# Mutational analysis of a nanobody designed against SsrA-binding protein

The starting design was a nanobody of 112 residues, modelled against one face of SsrA-binding protein from the Patescibacteria group. All structures and binding outcomes described here were computed, not measured.

Target sequence: MRIENKRAKFDYEVAETFEAGLILTGGEVKSIKAGQVNLTGARIIEKNGRLFVVGMSVPRYQFATDSEYDPGRIRELLFHKKEVTSILSKKQAHGLTLVALSAYNKGDLIKLEIGLVRGKKKYEKREQMKKRDEELALARRLKK

Starting nanobody: EVQLVESGGGLVQAGGSLRLSCVASGITIADERMAWYRQPPGNERDWVATIFEDMINYADSVKGRFTVSRDNAKNTLYLQMNSLEPEDTATYYCWDQFNKIWGQGTLVTVSS

In silico complex, binder last:
């Protein structure tokens, strides 16, 4: 099973990816393995030297007995402290953004692929504007 | 030091309303993921509602009856509980996820 953040992959160019573990309940694992996870709008935040995914929605598993459940709870990403420091240093040094790219199972464990990315929208918009300016310049010459 | 202090609990008739408060010190609640939980007598602690930034989520059992809000100037989290039912009887706790700090709780008893 693999669930993609299609919106993020459309919007961003990926510079580097990392695999993160997650601390999940048994019900969450079952929901995710059944493909019941939504990564649209999910983002990565840093708090006190730790990374979290925000906006990752996991519906309650229909056979779960645990009544204590928030489907949109913030989930800590399992990294060593040196890894977090390295990721954040690269993010700052290159002006990049951290996003959640996909969730998948690796054996019995659920993993989250996160990425250091840069916006395609800015690049695509500049290229679109550049093409428009070139077309306008050509049109002016032909009008002559 | 981080402290969370709940208040506003008490005895109320079914169909009634209560407003709980959670006053925070040592943190700024606007920057935290804050939640309300409740523990019915003899039962496990259940999630009630969560607020983080502008996102608010409710457990199905309270949706439409309970409202979470905060007053950042007073550093206080609120739970407005309307249309109370005997099943809402519990000790109510506020929770700060990032610091992993619980308040001491405030008892709400709903009589039929």
């Amino acid at each position: 099973m693999r669930i993609e953040n299609k919106r993020a992959k459309f919007d961003y160019e990926v510079a580097e990816t990392f695999e993160a573990g997650l601390i999940l309940t048994g019900g969450e694992v079952k929901s995710i393995k059944a493909g019941q996870v939504n990564l649209t709008g999910a983002r990565i935040i840093e708090k006190n030297g730790r990374l979290f995914v925000v906006g990752m929605s996991v519906p309650r598993y229909q056979f779960a007995t645990d009544s204590e459940y928030d489907p949109g709870r913030i989930r800590e990403l399992l990294f060593h402290k040196k890894e977090v420091t390295s990721i954040l240093s690269k993010k700052q040094a290159h002006g990049l953004t951290l996003v959640a790219l996909s969730a998948y199972n690796k054996g019995d464990l659920i993993k989250l692929e996160i990425g250091l990315v840069r916006g395609k929208k800015k690049y695509e918009k500049r290229e679109q504007m550049k093409k428009r300016d070139e077309e306008l310049a050509l049109a002016r010459r032909l009008k002559k | 030091e981080v402290q969370l202090v709940e208040s506003g609990g008490g005895l109320v008739q079914a169909g009634g309303s209560l407003r709980l408060s959670c006053v925070a010190s040592g943190i700024t609640i606007a920057d935290e993921r804050m939640a309300w939980y409740r523990q019915p007598p003899g039962n496990e602690r259940d999630w009630v509602a969560t607020i983080f930034e502008d996102m608010i989520n409710y457990a199905d059992s309270v949706k439409g009856r309970f409202t979470v809000s905060r007053d950042n100037a007073k550093n206080t989290l609120y739970l407005q509980m309307n249309s109370l039912e005997p099943e809402d009887t519990a000790t109510y706790y506020c929770w700060d996820q990032f610091n992993k700090i619980w308040g001491q709780g405030t008892l709400v008893t709903v009589s039929s």

Residues are numbered sequentially along each chain, without an antibody numbering scheme. The nanobody covered a hydrophobic patch, formed by target I45, F52, V54 and I74, with its own F52 (CDR2) and F98 (CDR3). Around this patch, binder E32, R33 and E53 formed salt bridges with target K47, D70 and R43, respectively, while framework W47 lay along the target loop from E68 to D70. Each candidate was made from the best design so far, the incumbent, and compared with it.

## 1. R33K and F98L

Binder R33, in CDR1, paired with target D70 and rested against R73 and I74. Binder F98 contacted target I45, K47, F52 and I74 and made a backbone hydrogen bond to R50. With lysine and leucine in their places, the predicted effect was negative, and no reliable pose emerged. Lysine offers fewer hydrogen-bond donors and leucine less surface, so either could have been responsible.

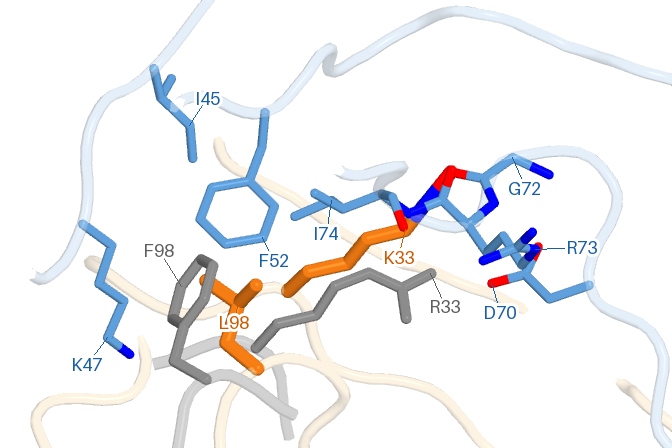
R33K and F98L near target I45, K47, F52, D70 and I74, with old side chains gray, new ones orange and target residues blue. Here and below, any dashes link polar atoms that lie close in one sampled model; the text follows the consensus of the predictions, so the two can differ.

## 2. E32D

This mutation shortened the CDR1 glutamate that formed a salt bridge with target K47. The candidate came out behind in the prediction and could not be placed with confidence. Since the charge was unchanged, the missing methylene probably left the carboxylate poorly positioned for the lysine.

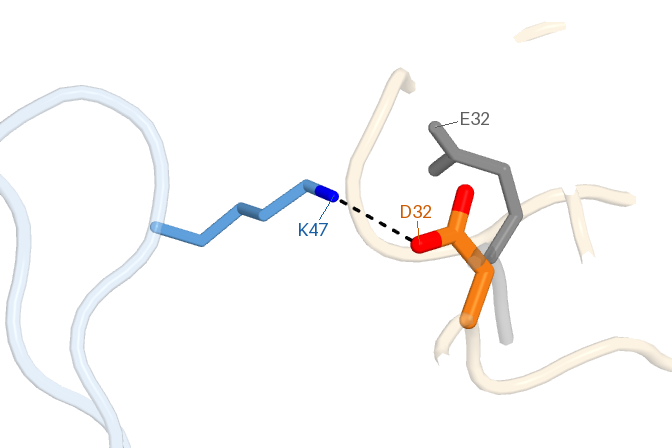
E32D beside target K47.

## 3. D31Y and E53D

Binder D31 (CDR1) made a backbone hydrogen bond to target K47, and E53 (CDR2) paired with target R43. The modelled interface deteriorated when both were replaced, leaving the pose uncertain. Either the bulky tyrosine or the shorter acid may have been at fault.

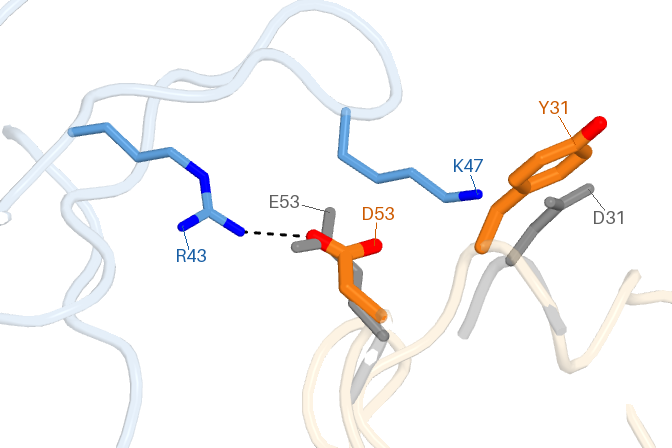
D31Y and E53D with target R43 and K47.

## 4. R33Y and D54E

Tyrosine replaced the arginine that met target D70, R73 and I74, while D54E lengthened a CDR2 residue with no persistent target contact. The predicted effect was positive, and the candidate became the incumbent.

Binder Y33 lay against target R73 and I74 and hydrogen-bonded to D70 and the I74 backbone, although binder Q97 lost its own bond to that backbone. E54 still had no steady partner. A ring with a polar tip plausibly suited this boundary between hydrophobic and charged surface.

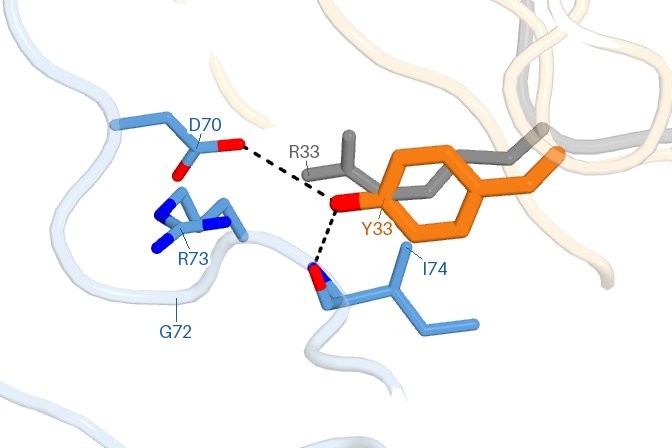
R33Y among target D70, G72, R73 and I74.

## 5. N57R and Q97E

Binder N57 (CDR2) only grazed target D70, and Q97 (CDR3) rested against target I74. The candidate carrying both mutations came out ahead in the prediction and was carried forward.

R57 lay across target D70 and G72, forming a salt bridge with the former and a hydrogen bond to the backbone of the latter. E97 stayed against I74. Binder Y33 lost contact with target R73, and binder T50 lost its hydrogen bond to D70. The arginine may have supplied the countercharge that D70 had lacked since R33Y.

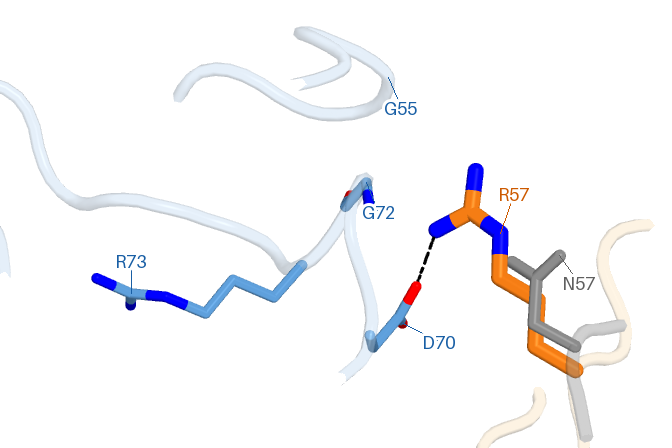
N57R near target D70, G72 and R73.

## 6. E54D

Binder position 54, which had no lasting target contact, was returned to aspartate. The prediction was essentially unchanged, and the incumbent kept E54. The aspartate also found no partner, suggesting that R33Y had provided the gain in candidate 4.

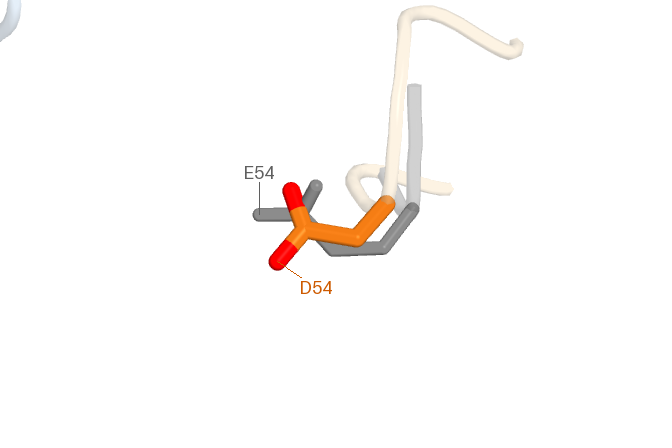
E54D, with no target residue close enough to be drawn.

## 7. N99M

Binder N99, in CDR3, brushed target N48 and R50. Methionine left the modelled interface about as good as before and was not retained. It made no steady contact, so the asparagine's light touch had probably contributed little.

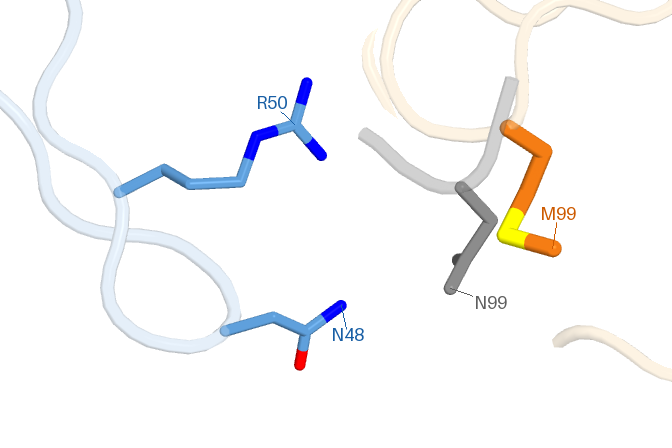
N99M near target N48 and R50.

## 8. E97Q and N99D

These mutations moved a negative charge within CDR3, from the residue against target I74 to the one skirting N48 and R50. The candidate drew level with the incumbent in the prediction without displacing it.

Q97 still met I74, and D99 merely grazed N48. Binder Y33 exchanged its hydrogen bond to the I74 backbone for one to the G72 backbone, and binder T50 regained D70. The charge at position 97 seemed dispensable, pointing to N57R as the likelier source of the gain in candidate 5.

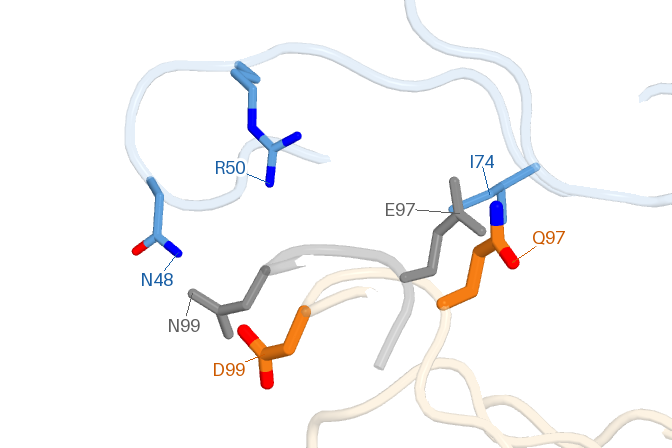
E97Q and N99D with target N48, R50 and I74.

## 9. F98R

Arginine replaced the CDR3 ring that sat among target K47, F52 and I74 and was anchored by a backbone bond to R50. The predicted effect was strongly negative, with no dependable pose. The mutation presumably sacrificed hydrophobic packing while bringing positive charge close to K47 and R50.

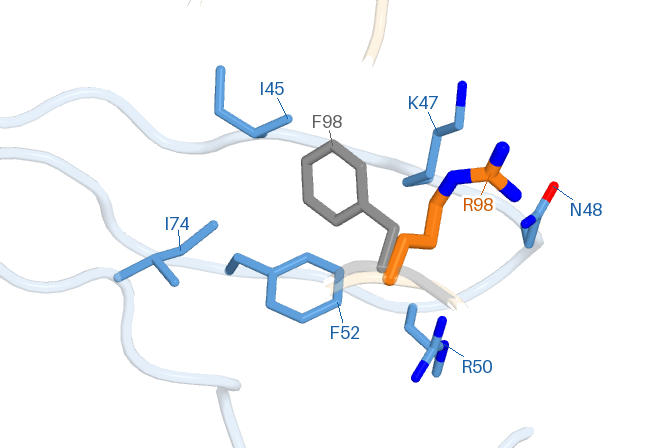
F98R laid onto the incumbent's pose, near target I45, K47, R50, F52 and I74.

## 10. R57H and F98Y

Binder R57 engaged target D70 and G72, while F98 occupied the patch around target F52 and I74. With histidine and tyrosine substituted, the modelled interface deteriorated sharply and the placement became unreliable. Histidine is shorter than arginine and usually neutral, and the tyrosine hydroxyl may have been hard to bury; their effects could not be separated.

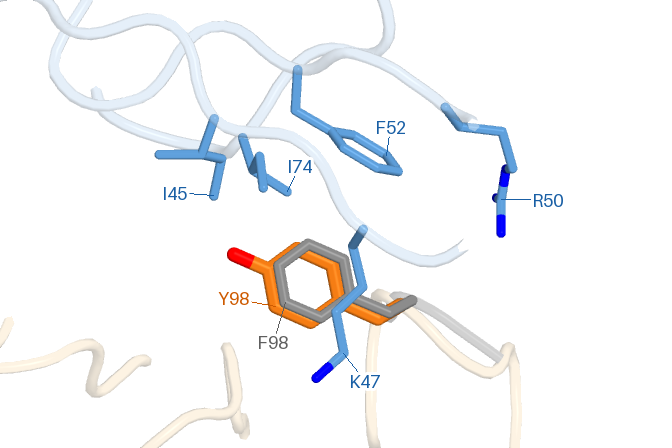
F98Y among target I45, K47, R50, F52 and I74.

## 11. E53Q and E97Q

Amides replaced the binder acids that paired with target R43 and touched target I74. The predicted effect was neutral, so the incumbent stood. Q53 hydrogen-bonded to R43, Q97 remained against I74, and binder T50 bonded to D70. Neighbouring binder E54 took over the salt bridge to R43, which may have compensated for the lost charge.

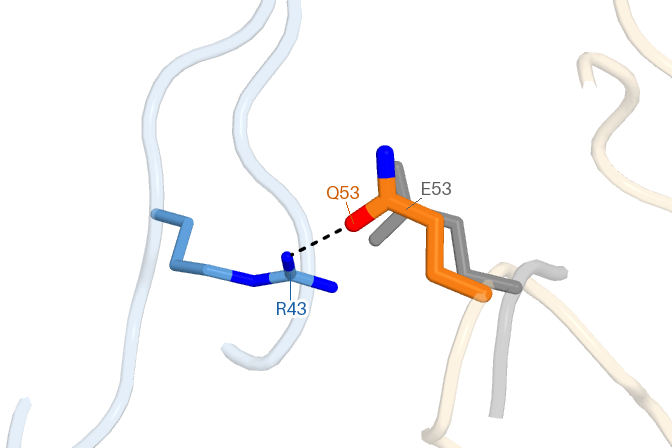
E53Q beside target R43.

## 12. D31S and F52I

In the incumbent, D31 lightly touched target K47, and the binder's F52 leaned on target I45. This pair of mutations came out far behind in the prediction.

S31 and I52 kept those contacts, and binder E54 and M55 both reached target R43, but binder F98 lost its backbone bond to R50. A branched side chain in place of the flat ring may have shifted the seating of the nanobody, although D31S could also have contributed.

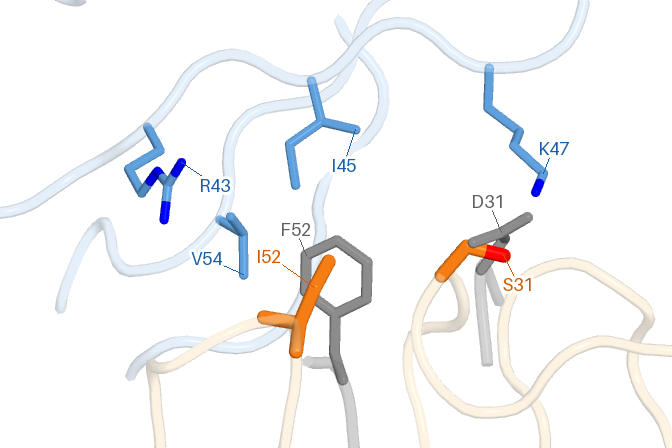
F52I and D31S with target R43, I45, K47 and V54.

## 13. Y33I and A59G

Binder Y33 lay against target I74 and hydrogen-bonded to its backbone, while A59 (CDR2) touched target E68. The predicted effect of the two mutations was large and negative, and no trustworthy pose remained. Isoleucine has no hydroxyl, and glycine removes a methyl group while adding flexibility, so both may have cost something.

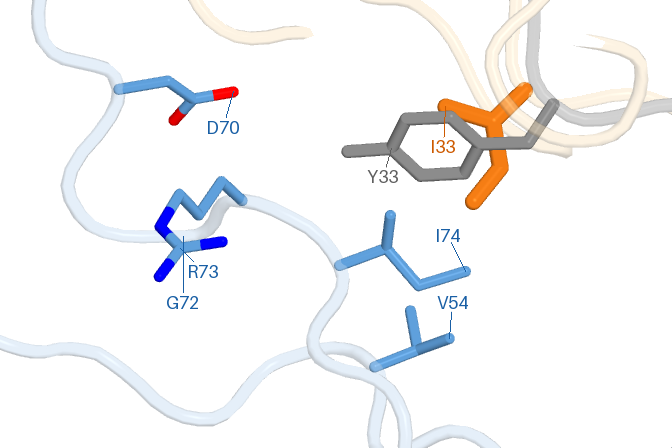
Y33I near target V54, D70, G72, R73 and I74.

## 14. F52W and E97V

The binder ring against target I45 was enlarged, and the glutamate against target I74 became valine. The modelled interface deteriorated greatly. Both new residues kept their partners and binder T50 bonded to D70, so the contacts did not explain the loss.

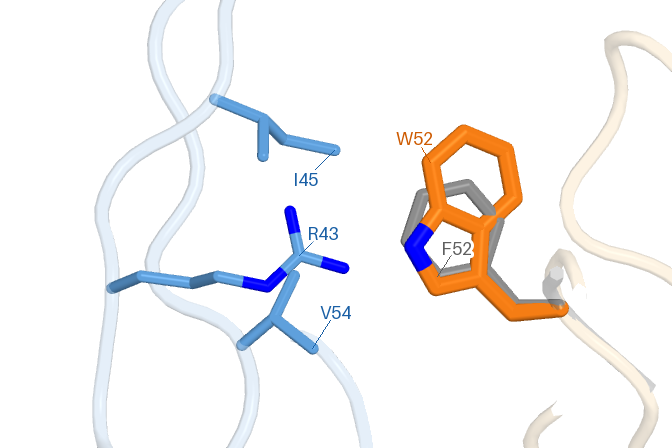
F52W near target R43, I45 and V54.

## 15. D31Y and F52L

Tyrosine replaced the aspartate at the edge of target K47, and leucine replaced the binder phenylalanine on target I45. In the prediction, the candidate fell behind the incumbent.

Y31 found no steady partner, and L52 met target V54 instead of I45. Binder T50 gained D70, and E54 and M55 gained R43, but F98 again lost its backbone bond to R50. The resemblance to candidate 12 suggested that phenylalanine at binder position 52 helped to seat CDR3.

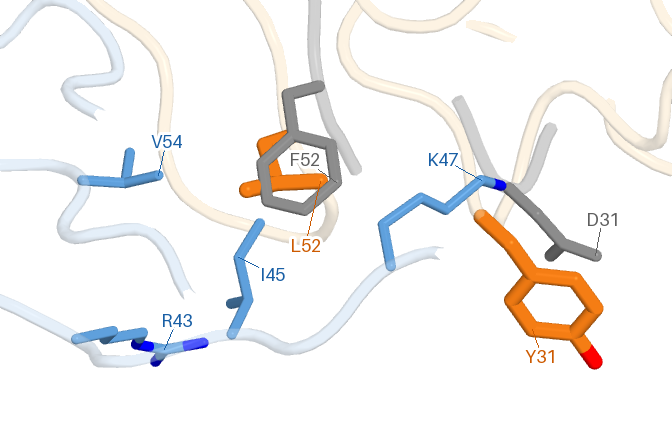
F52L and D31Y with target R43, I45, K47 and V54.

## 16. R57Y

This mutation replaced the arginine that paired with target D70 and bonded to the G72 backbone. The candidate came out far behind in the prediction, without a credible pose. Consistent with the histidine variant, a neutral ring apparently could not stand in for a long cationic side chain.

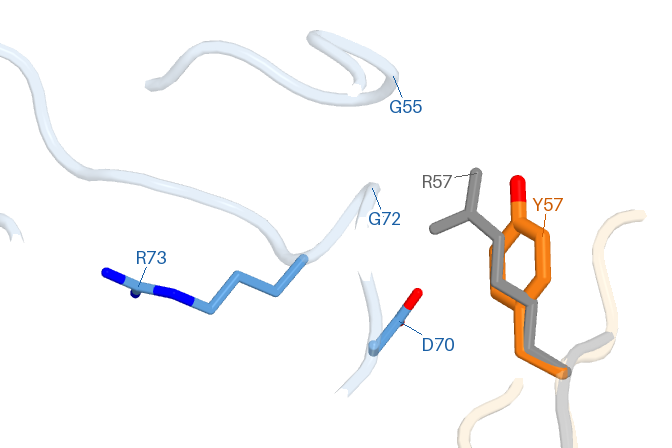
R57Y laid onto the incumbent's pose, near target D70, G72 and R73.

## 17. M55Q

Binder M55, in CDR2, made only marginal contact with target V54. With glutamine there, the modelled interface improved, and the candidate became the incumbent. Q55 had no persistent target contact, so no new interaction accounted for the gain; a polar side chain may simply have suited this peripheral position.

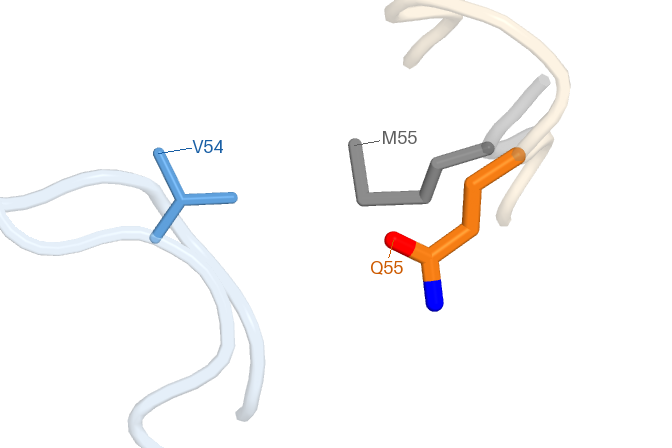
M55Q near target V54.

## 18. Y33V

Valine replaced the tyrosine that contacted both target I74 and its backbone. The predicted effect was negative, and the mutation was dropped.

V33 still touched I74 but made no hydrogen bond. Binder W47 gained a backbone bond with target E68 and contact with P71, whereas R57 no longer lay against D70 and binder S61 lost its backbone bond to E68. Hydrophobic contact alone seemed insufficient at position 33.

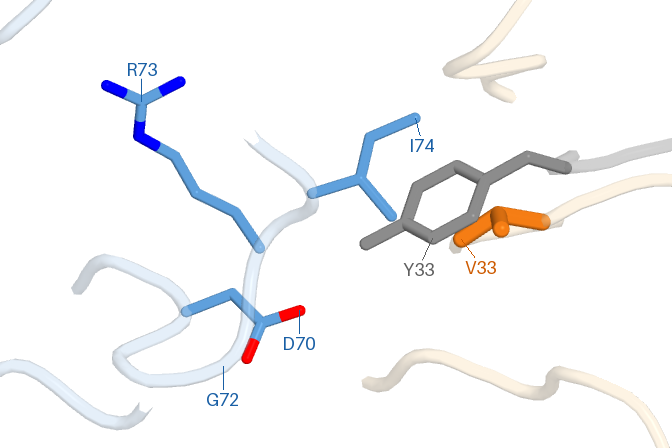
Y33V among target D70, G72, R73 and I74.

## The final design and the requirements of the target

The best design was candidate 17, which carried R33Y, D54E, M55Q, N57R and Q97E. It came out far ahead of the start in the prediction, with a confidently modelled interface.

Final nanobody: EVQLVESGGGLVQAGGSLRLSCVASGITIADEYMAWYRQPPGNERDWVATIFEEQIRYADSVKGRFTVSRDNAKNTLYLQMNSLEPEDTATYYCWDEFNKIWGQGTLVTVSS

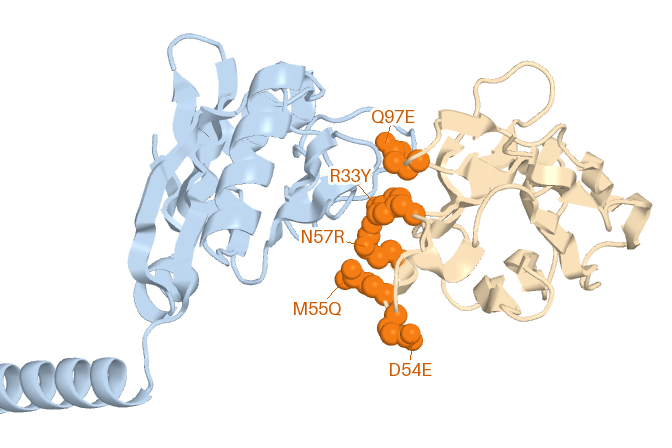
The final complex, with the target pale blue, the binder pale orange and side chains that differ from the start shown as orange spheres.

The predictions favored an aromatic centre with polar partners around it. Binder F98 covered target I45, K47, F52 and I74, while binder F52 met I45 and V54. Every candidate that replaced either phenylalanine fell behind, although only F98R was tested alone. Tyrosine was preferred at binder position 33, against target I74, arginine at 57, for D70 and G72, and glutamate at 32, for K47. Target R43 accepted either E53 or Q53 backed by E54. Binder D46, W47, A59 and S61 completed the interface along the loop from E68 to D70.

At the periphery, glutamine was favored over methionine at binder position 55, while 54, 97 and 99 tolerated the conservative changes tried. The predictions argued against positive charge at 98, neutral rings at 57, small aliphatic residues at 33 and a shortened acid at 32.